The target was a 4Fe-4S ferredoxin-type domain-containing protein from the TACK group.

Target sequence: MEIWVVTFQSGKHLKLTFDASKCLGCRACQIACATQLFSSLNLRESGIRVNGLPFNSNASFCKQCREPACMDHCDLNAIYLSGGVVMIDYDSCAGCKVCVKACPYDAMFWHEEKNLPIKCNLCNGNPRCVEVCPTHALEVEEEW

Starting nanobody, numbered sequentially rather than by an antibody scheme: EVQLVESGGGLVQAGGSLRLSCVASGISVEDSHLAWYRQPPGNERDWVATIYEDLIVYADSVKGRFTVSRDNAKNTLYLQMNSLEPEDTATYYCWDIDEEIWGQGTLVTVSS

A model of the two together, with the target as the first chain:
């Protein structure tokens, strides 16, 4: 299901980038994401996962693929594209975990208690993780 | 088991100072990756400062006013808050980043 608001959005593709040399390891991005997705402070309810020490961290997050493997492997069609963002319809999801294994970037996470997948959804175009990052280690880029 | 207990919050007038304490057990404040966070009323929890070994980094909003320190003998992390503003009103939390353990928080209210 795609909704066209402005014709100039056609072909536009937003994605997150991460510069490890700037990252403090503070996890502000994970906390903001968990709050946005689940009203939670639980880092495992975040669609971005940061590991490591200041200036030697790595981050895992959805790449917003144009041809998402997670969507292709979801037999219940719970995963769909909306304005270039890969979205999950949790009402349709049966909790089979196929999408977790299908992601080539290991950026589809699993919620053990709720039995549902977790991934970055770019906060509907206004990524909170980018907003809270104190050193701008996280940025959003347009890719055409 | 890891526990973090914050204390030292209270009411203070703008321009005043407070020192918050975070007493740790189950970890060593000397060796741990720790942070201070705060949650203003009705808002999200915001990063304040991070400490790891000799590295201390502050949010821009508190830089120059807040100082993190620790007392390894007492296994305690401190947040010295000076030149307090009403916008600093929040519940302040100590957090162990790697253990993912939060303290219970201590309320700081800054009156205008």
């Amino acid at each position: 299901m795609e909704i066209w608001v402005v014709t100039f959005q056609s072909g536009k593709h937003l994605k997150l980038t991460f510069d490890a040399s700037k990252c403090l390891g503070c996890r502000a991005c994970q906390i903001a994401c968990a709050t946005q997705l689940f009203s939670s402070l639980n880092l495992r309810e975040s669609g971005i996962r940061v590991n490591g020490l200041p200036f030697n961290s790595n981050a895992s997050f959805c790449k917003q693929c144009r041809e998402p493997a997670c969507m292709d492997h979801c037999d219940l069609n719970a995963i769909y594209l909306s304005g270039g963002v890969v979205m999950i319809d949790y009402d349709s999801c049966a909790g089979c975990k196929v999408c977790v294994k299908a992601c080539p970037y290991d950026a589809m996470f699993w919620h053990e208690e709720k039995n549902l997948p977790i991934k970055c959804n770019l906060c509907n175009g206004n990524p909170r993780c980018v907003e809270v990052c104190p050193t701008h280690a996280l940025e959003v880029e347009e890719e055409w | 088991e890891v526990q973090l207990v914050e204390s030292g919050g209270g009411l203070v007038q703008a321009g005043g100072s407070l020192r918050l304490s975070c007493v740790a057990s189950g970890i060593s404040v000397e060796d741990s990756h720790l942070a201070w966070y705060r949650q203003p009323p009705g808002n999200e929890r915001d990063w304040v400062a991070t400490i790891y070994e000799d590295l201390i980094v502050y949010a821009d909003s508190v830089k120059g006013r807040f100082t993190v320190s620790r007392d390894n003998a007492k296994n305690t992390l401190y947040l010295q808050m000076n030149s307090l503003e009403p916008e600093d009103t929040a519940t302040y939390y100590c957090w162990d980043i790697d253990e993912e353990i939060w303290g219970q928080g201590t309320l700081v209210t800054v009156s205008s």

Every structure and outcome here was inferred from computer predictions, and none was measured.

## Round 1: Position 33

With p.His33Ser, the binder was predicted to bind the target far less readily. Its His33, in CDR1, had rested against the target's Gly25 and Pro54. Serine offered much less surface than that ring, but the variant could not be placed reliably, so the cause stayed uncertain.

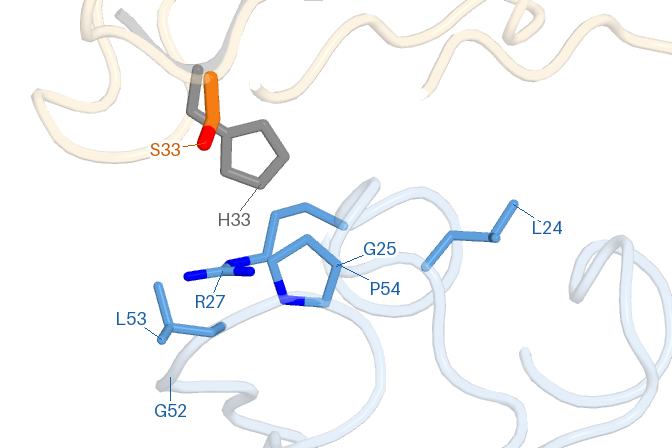
The p.His33Ser change near target Gly25 and Pro54, with the old side chain gray, the new one orange and target residues blue. In every panel, a dashed line is a polar contact in that particular model; the text follows the consensus of the predictions, so the two can differ.

## Round 2: Positions 57 and 100

Modeling suggested that, upon p.Val57Ile/p.Glu100Pro, the binder lost affinity. Val57 in CDR2 had touched target Leu24, and Glu100 in CDR3 had touched target Leu43. Isoleucine added bulk, while proline removed a charge and constrained the backbone. With no dependable structure, neither change could be singled out.

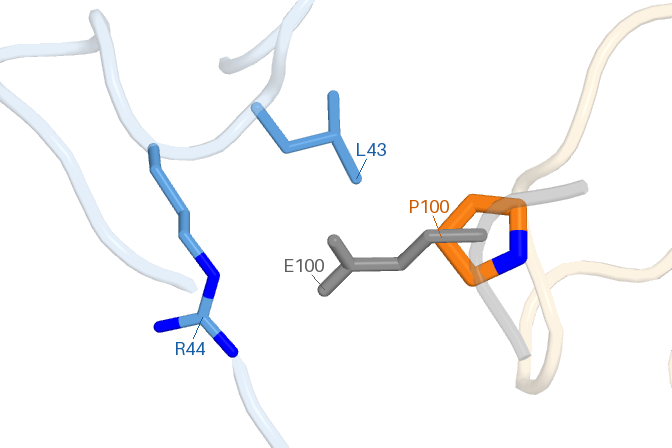
The p.Glu100Pro change beside target Leu43 and Arg44.

## Round 3: Position 33

In the event of p.His33Asp, affinity was expected to fall steeply. A short, negatively charged side chain replaced the CDR1 ring next to target Gly25 and Pro54, neither of which could balance that charge. This was only a possible explanation, since no convincing complex emerged.

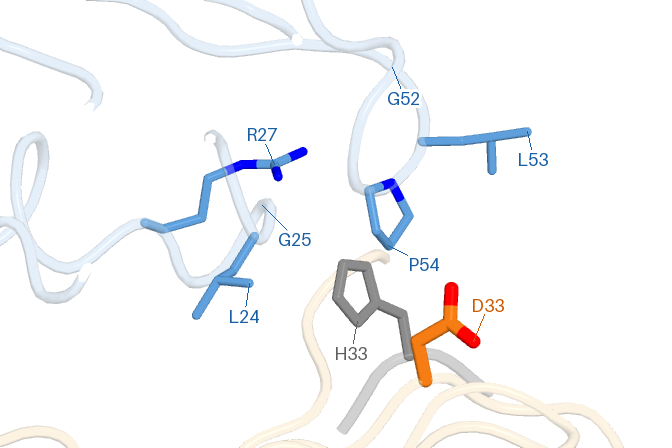
The p.His33Asp change with target Gly25, Arg27 and Pro54.

## Round 4: Position 52

In the p.Tyr52Ile variant, the predicted interaction was strengthened, and this became the parent sequence. The CDR2 tyrosine had lain against target Leu53 and Pro54, whereas isoleucine met target Leu24 and Cys26. A compact, branched side chain apparently suited that nonpolar patch.

Elsewhere, binder Val57 and Trp102 reached target Pro134 and Leu41, respectively. Binder His33 let go of target Gly25 and Pro54, and binder Tyr37 lost its hydrogen bond to the target's Cys26 backbone.

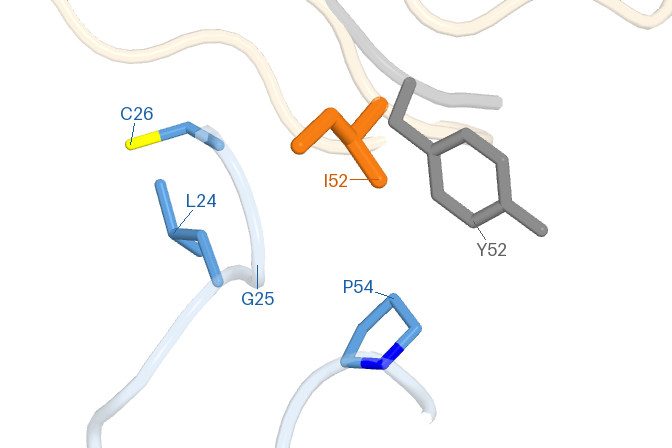
The p.Tyr52Ile change near target Leu24, Cys26 and Pro54, with the old binder laid onto the new pose.

## Round 5: Positions 95 and 97

If I had to sum up the prediction for p.Trp95Ser/p.Ile97Met, it was much worse. In CDR3, Trp95 had spanned target Arg27, Ile31 and Leu43, while serine held no lasting contact. Methionine at 97 kept target Arg27 but traded Cys26 for Leu43.

The binder also shifted, pulling its Ile52 off target Leu24 and its Leu55 off target Phe55. Losing the broad indole ring was a plausible cause, though neither change was tested alone.

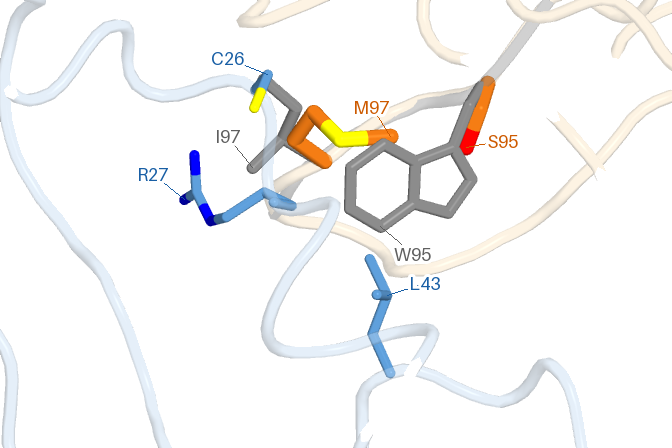
The p.Trp95Ser/p.Ile97Met changes near target Cys26, Arg27 and Leu43, with the old binder laid onto the new pose.

## Round 6: Position 52

Carrying p.Ile52Pro, the binder was predicted to engage the target much less readily. Isoleucine had covered target Leu24 and Cys26. Proline may have shortened that reach or distorted CDR2, but there was no trustworthy structure to check.

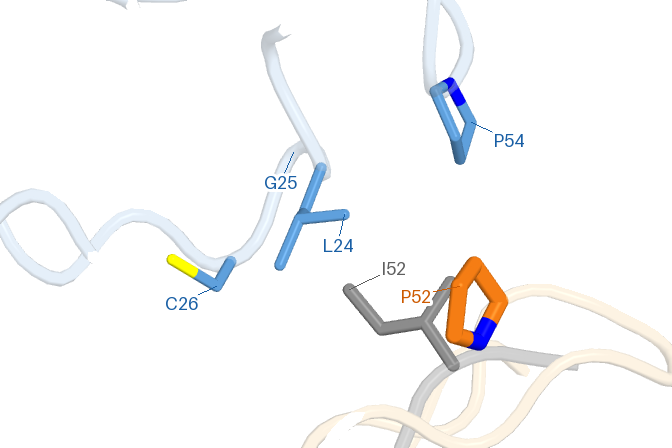
The p.Ile52Pro change beside target Leu24, Cys26 and Pro54.

## Round 7: Position 55

Modeling suggested that, upon p.Leu55Ile, the binder gained affinity. Both CDR2 side chains lay against target Leu24 and Phe55, so the contacts did not explain the gain. Branching nearer the backbone perhaps fitted this greasy surface better. The parent sequence now carried Ile52 and Ile55.

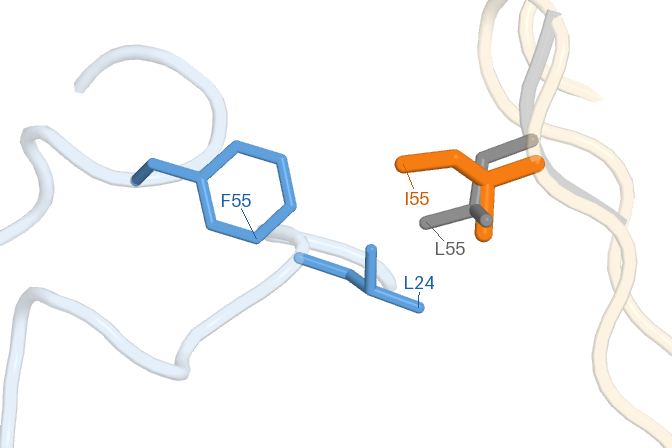
The p.Leu55Ile change with target Leu24 and Phe55.

## Round 8: Positions 52 and 97

With p.Ile52Tyr/p.Ile97Asn, affinity was expected to drop sharply. Binder Ile52 had contacted target Leu24, Cys26 and Pro54, and binder Ile97 had contacted target Cys26 and Arg27. One hydrophobic side chain became bulkier and the other polar, and without a credible complex their effects could not be separated here.

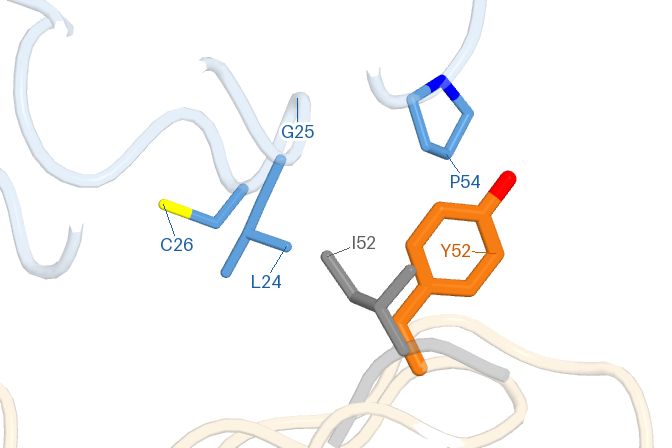
The p.Ile52Tyr change near target Leu24, Cys26 and Pro54, with the variant laid onto the earlier pose.

## Round 9: Position 33

In the p.His33Leu variant, the modeled interaction was greatly weakened, and the binder found no clear placement. Its histidine had only grazed target Pro54 by this stage, so direct contact hardly explained the loss. The residue may instead have helped shape the binder's own loops.

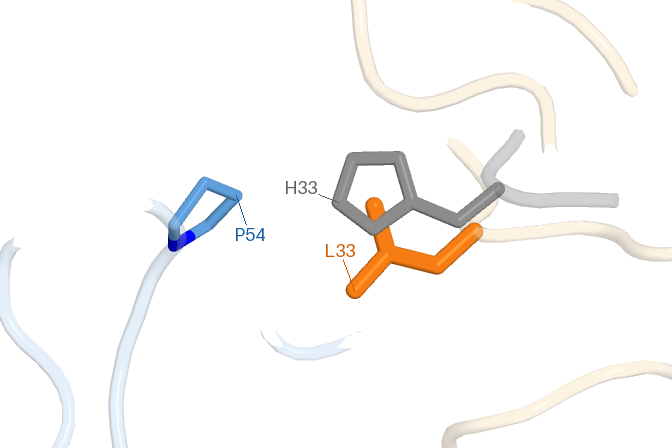
The p.His33Leu change beside target Pro54.

## Round 10: Position 97

For p.Ile97Asn alone, the computed verdict was far worse. Isoleucine had leaned on target Cys26 and Arg27, whereas asparagine met target Leu24 and Cys26 with the binder docked differently. In this parent sequence, the polar amide apparently could not maintain the earlier arrangement.

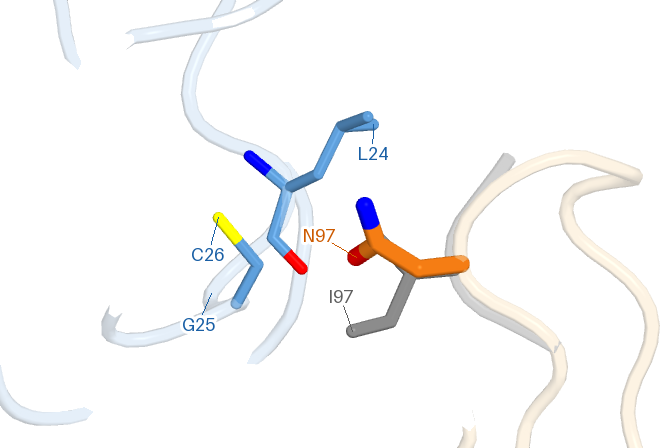
The p.Ile97Asn change near target Leu24, Gly25 and Cys26, with the old binder laid onto the new pose.

## Round 11: Position 52

Given p.Ile52Tyr alone, the binder was predicted to bind far less readily. Tyrosine kept target Pro54 but exchanged Leu24 and Cys26 for Leu53. Binder His33 regained its original contacts, while binder Ile55, Val57 and Trp102 lost target Leu24, Pro134 and Leu41, respectively. This largely reversed round 4, suggesting that the big ring altered how the whole binding face sat.

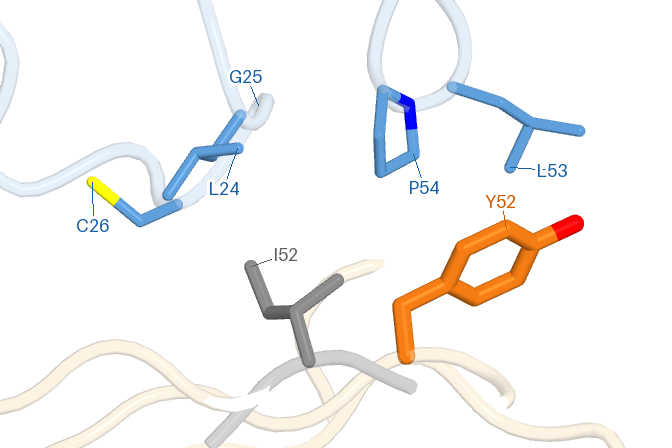
The p.Ile52Tyr change among target Leu24, Cys26, Leu53 and Pro54.

## Round 12: Position 53

Modeling suggested that, upon p.Glu53Lys, the binder lost a great deal of affinity. This CDR2 glutamate had merely brushed target Pro54, and the variant gave no reliable complex. Reversing the charge may have mattered, but the contacts offered no explanation.

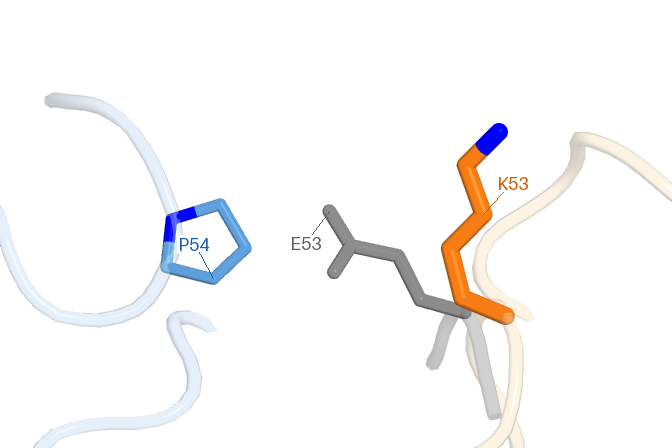
The p.Glu53Lys change near target Pro54, with the variant laid onto the earlier pose.

## Round 13: Positions 50 and 97

In the event of p.Thr50Val/p.Ile97Asn, affinity was expected to increase, and both changes joined the parent sequence. In CDR2, valine kept threonine's contact with target Cys26 while replacing a hydroxyl with a methyl. Binder Asn97 still touched Cys26, but unlike isoleucine it hydrogen-bonded to the target's Gly25 backbone, and to target Arg27 through both its side chain and its backbone.

The framework gained bonds too: Glu44 to target Gln36, Trp47 to the target's Val132 backbone, and a salt bridge from Asp46 to target Arg128. Binder Val57 lost target Leu24. Since asparagine alone had fared badly in round 10, it seemed to depend on Val50, although valine was never tried by itself.

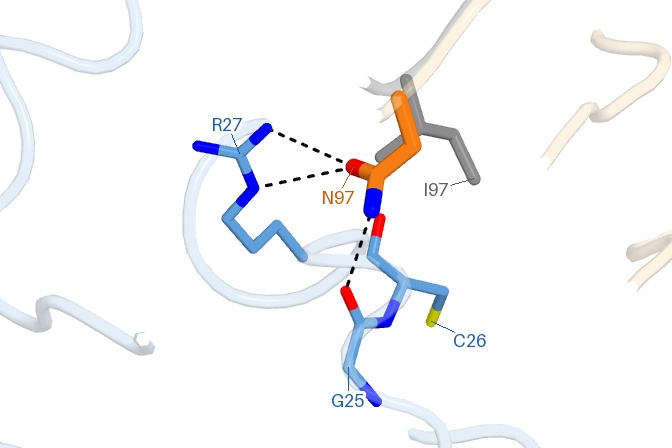
The p.Ile97Asn change with target Gly25, Cys26 and Arg27.

## Round 14: Positions 50 and 100

In the p.Val50Gly/p.Glu100Asp variant, the predicted interaction was severely weakened. Glycine, lacking a side chain, gave up target Cys26. Binder Glu100 had been forming salt bridges with target Arg27 and Arg44, while aspartate kept only the contact with target Leu43, probably because it was one carbon shorter. Binder Trp47 also lost its bond to target Val132. Either change could have been responsible.

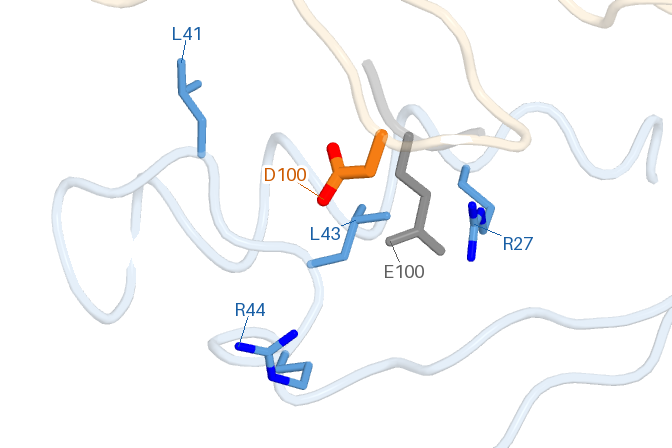
The p.Glu100Asp change near target Arg27, Leu43 and Arg44.

## Round 15: Position 97

Summed up briefly, p.Asn97Phe was predicted to be much worse. Phenylalanine's large, nonpolar ring could not reproduce the amide's hydrogen bonds to target Gly25 and Arg27. It may also have crowded that loop, though the variant's placement was too uncertain to tell.

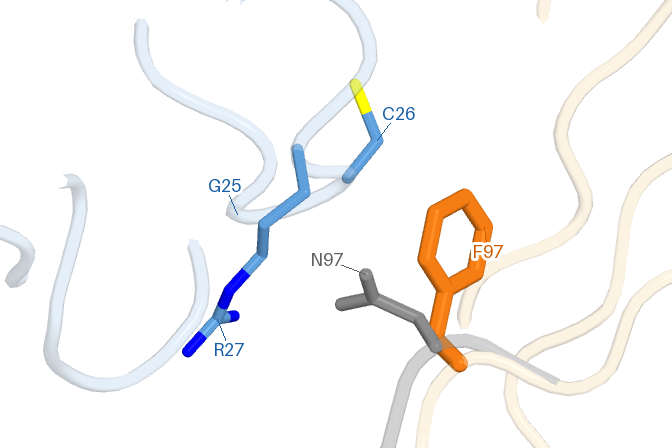
The p.Asn97Phe change beside target Gly25, Cys26 and Arg27.

## Round 16: Position 33

With p.His33Asp in the newer parent sequence, the binder was again expected to bind far less readily, and no settled complex appeared. Its His33 no longer had any consistent target contact to lose, which again hinted at an indirect, structural role.

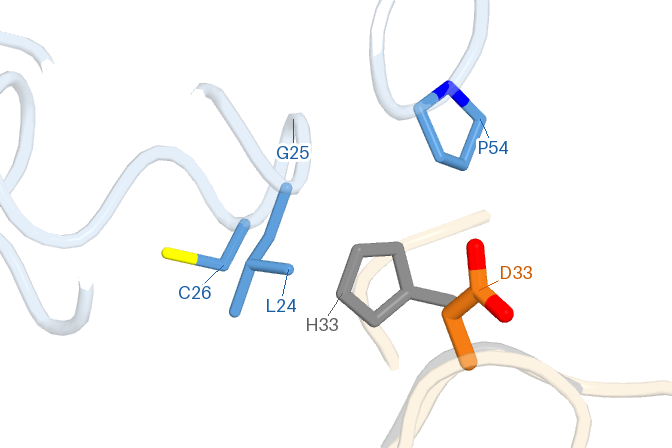
The p.His33Asp change near target Gly25, Cys26 and Pro54, with the variant laid onto the earlier pose.

## Round 17: Positions 52 and 98

Modeling suggested that, upon p.Ile52Glu/p.Asp98Gly, the binder lost much of its affinity. Its Ile52 had sat against target Leu24 and Pro54, unlikely partners for a carboxylate. Its Asp98 had only skimmed target Arg27, but glycine could have loosened CDR3. No reliable structure distinguished these possibilities.

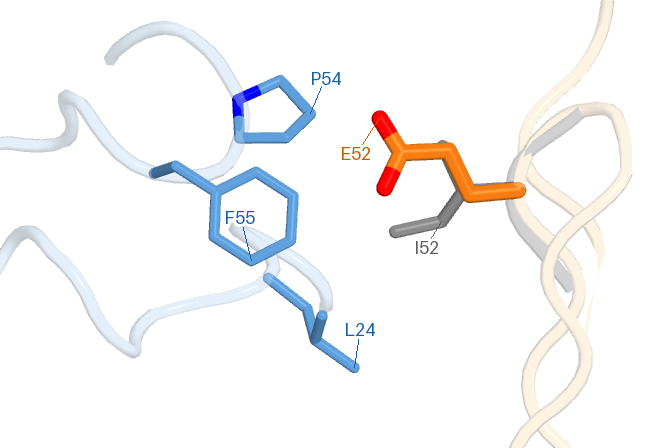
The p.Ile52Glu change near target Leu24, Pro54 and Phe55, with the variant laid onto the earlier pose.

## Round 18: Positions 33 and 97

In the event of p.His33Tyr/p.Asn97Ile, affinity was expected to decrease greatly, and the binder could not be docked with confidence. Isoleucine removed the amide that had bonded to target Gly25 and Arg27, while tyrosine enlarged a CDR1 residue with no stable target contact. The blame could not be divided between them.

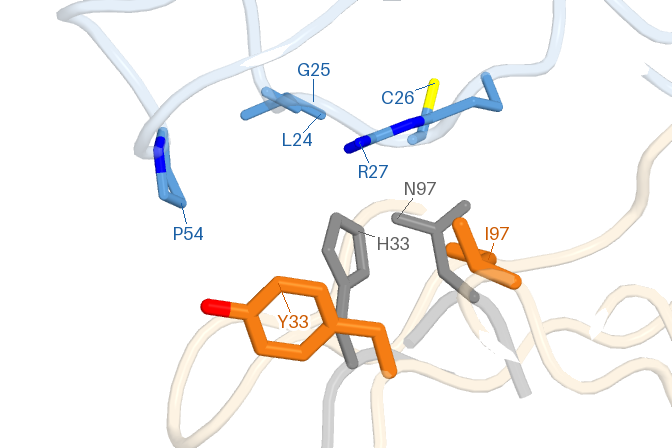
The p.His33Tyr/p.Asn97Ile changes near target Gly25, Cys26, Arg27 and Pro54.

## What the predictions favored

The best design came from round 13 and carried p.Thr50Val/p.Tyr52Ile/p.Leu55Ile/p.Ile97Asn. It was predicted to bind far better than the starting nanobody, with a confidently modeled interface.

Final sequence: EVQLVESGGGLVQAGGSLRLSCVASGISVEDSHLAWYRQPPGNERDWVAVIIEDIIVYADSVKGRFTVSRDNAKNTLYLQMNSLEPEDTATYYCWDNDEEIWGQGTLVTVSS

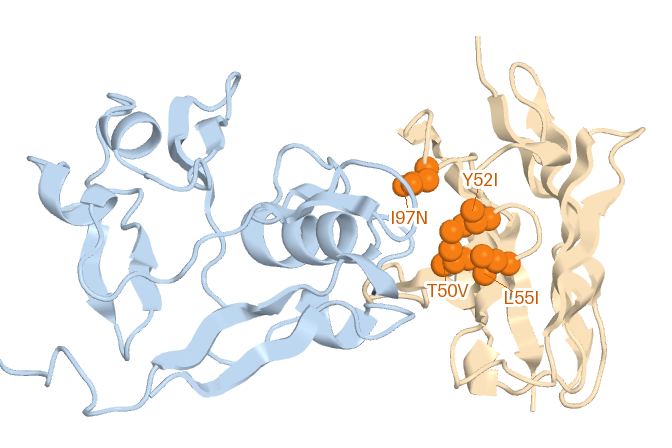
The whole final complex, with the target pale blue, the binder pale orange and the side chains that differ from the start as orange spheres.

In CDR2, the predictions favored compact, branched hydrophobic side chains: Val50 on target Cys26, Ile52 on target Leu24 and Pro54, and Ile55 on target Phe55, alongside the original Val57 on target Pro134.

In CDR3, they favored a mixture. Trp95 laid a broad ring over target Ile31 and Leu43, and Glu100 had the charge and length to reach target Arg27 and Arg44. Asn97 supplied hydrogen bonds to target Gly25 and Arg27, but was favored only in company with Val50.

The unchanged framework completed the interface. Its Tyr37, Arg45 and Trp102 covered target Ile31 and Leu41, its Trp47 met target Val132 and Pro134, and its Glu44 and Asp46 paired with target Arg128.

The predictions argued against tyrosine or proline at binder position 52, lysine at 53 and phenylalanine at 97. Shrinking residues 50, 95 or 100, or putting a charge at 52, also looked risky, though these were tested only in paired changes. Finally, they favored keeping the binder's His33, however little of the target it touched.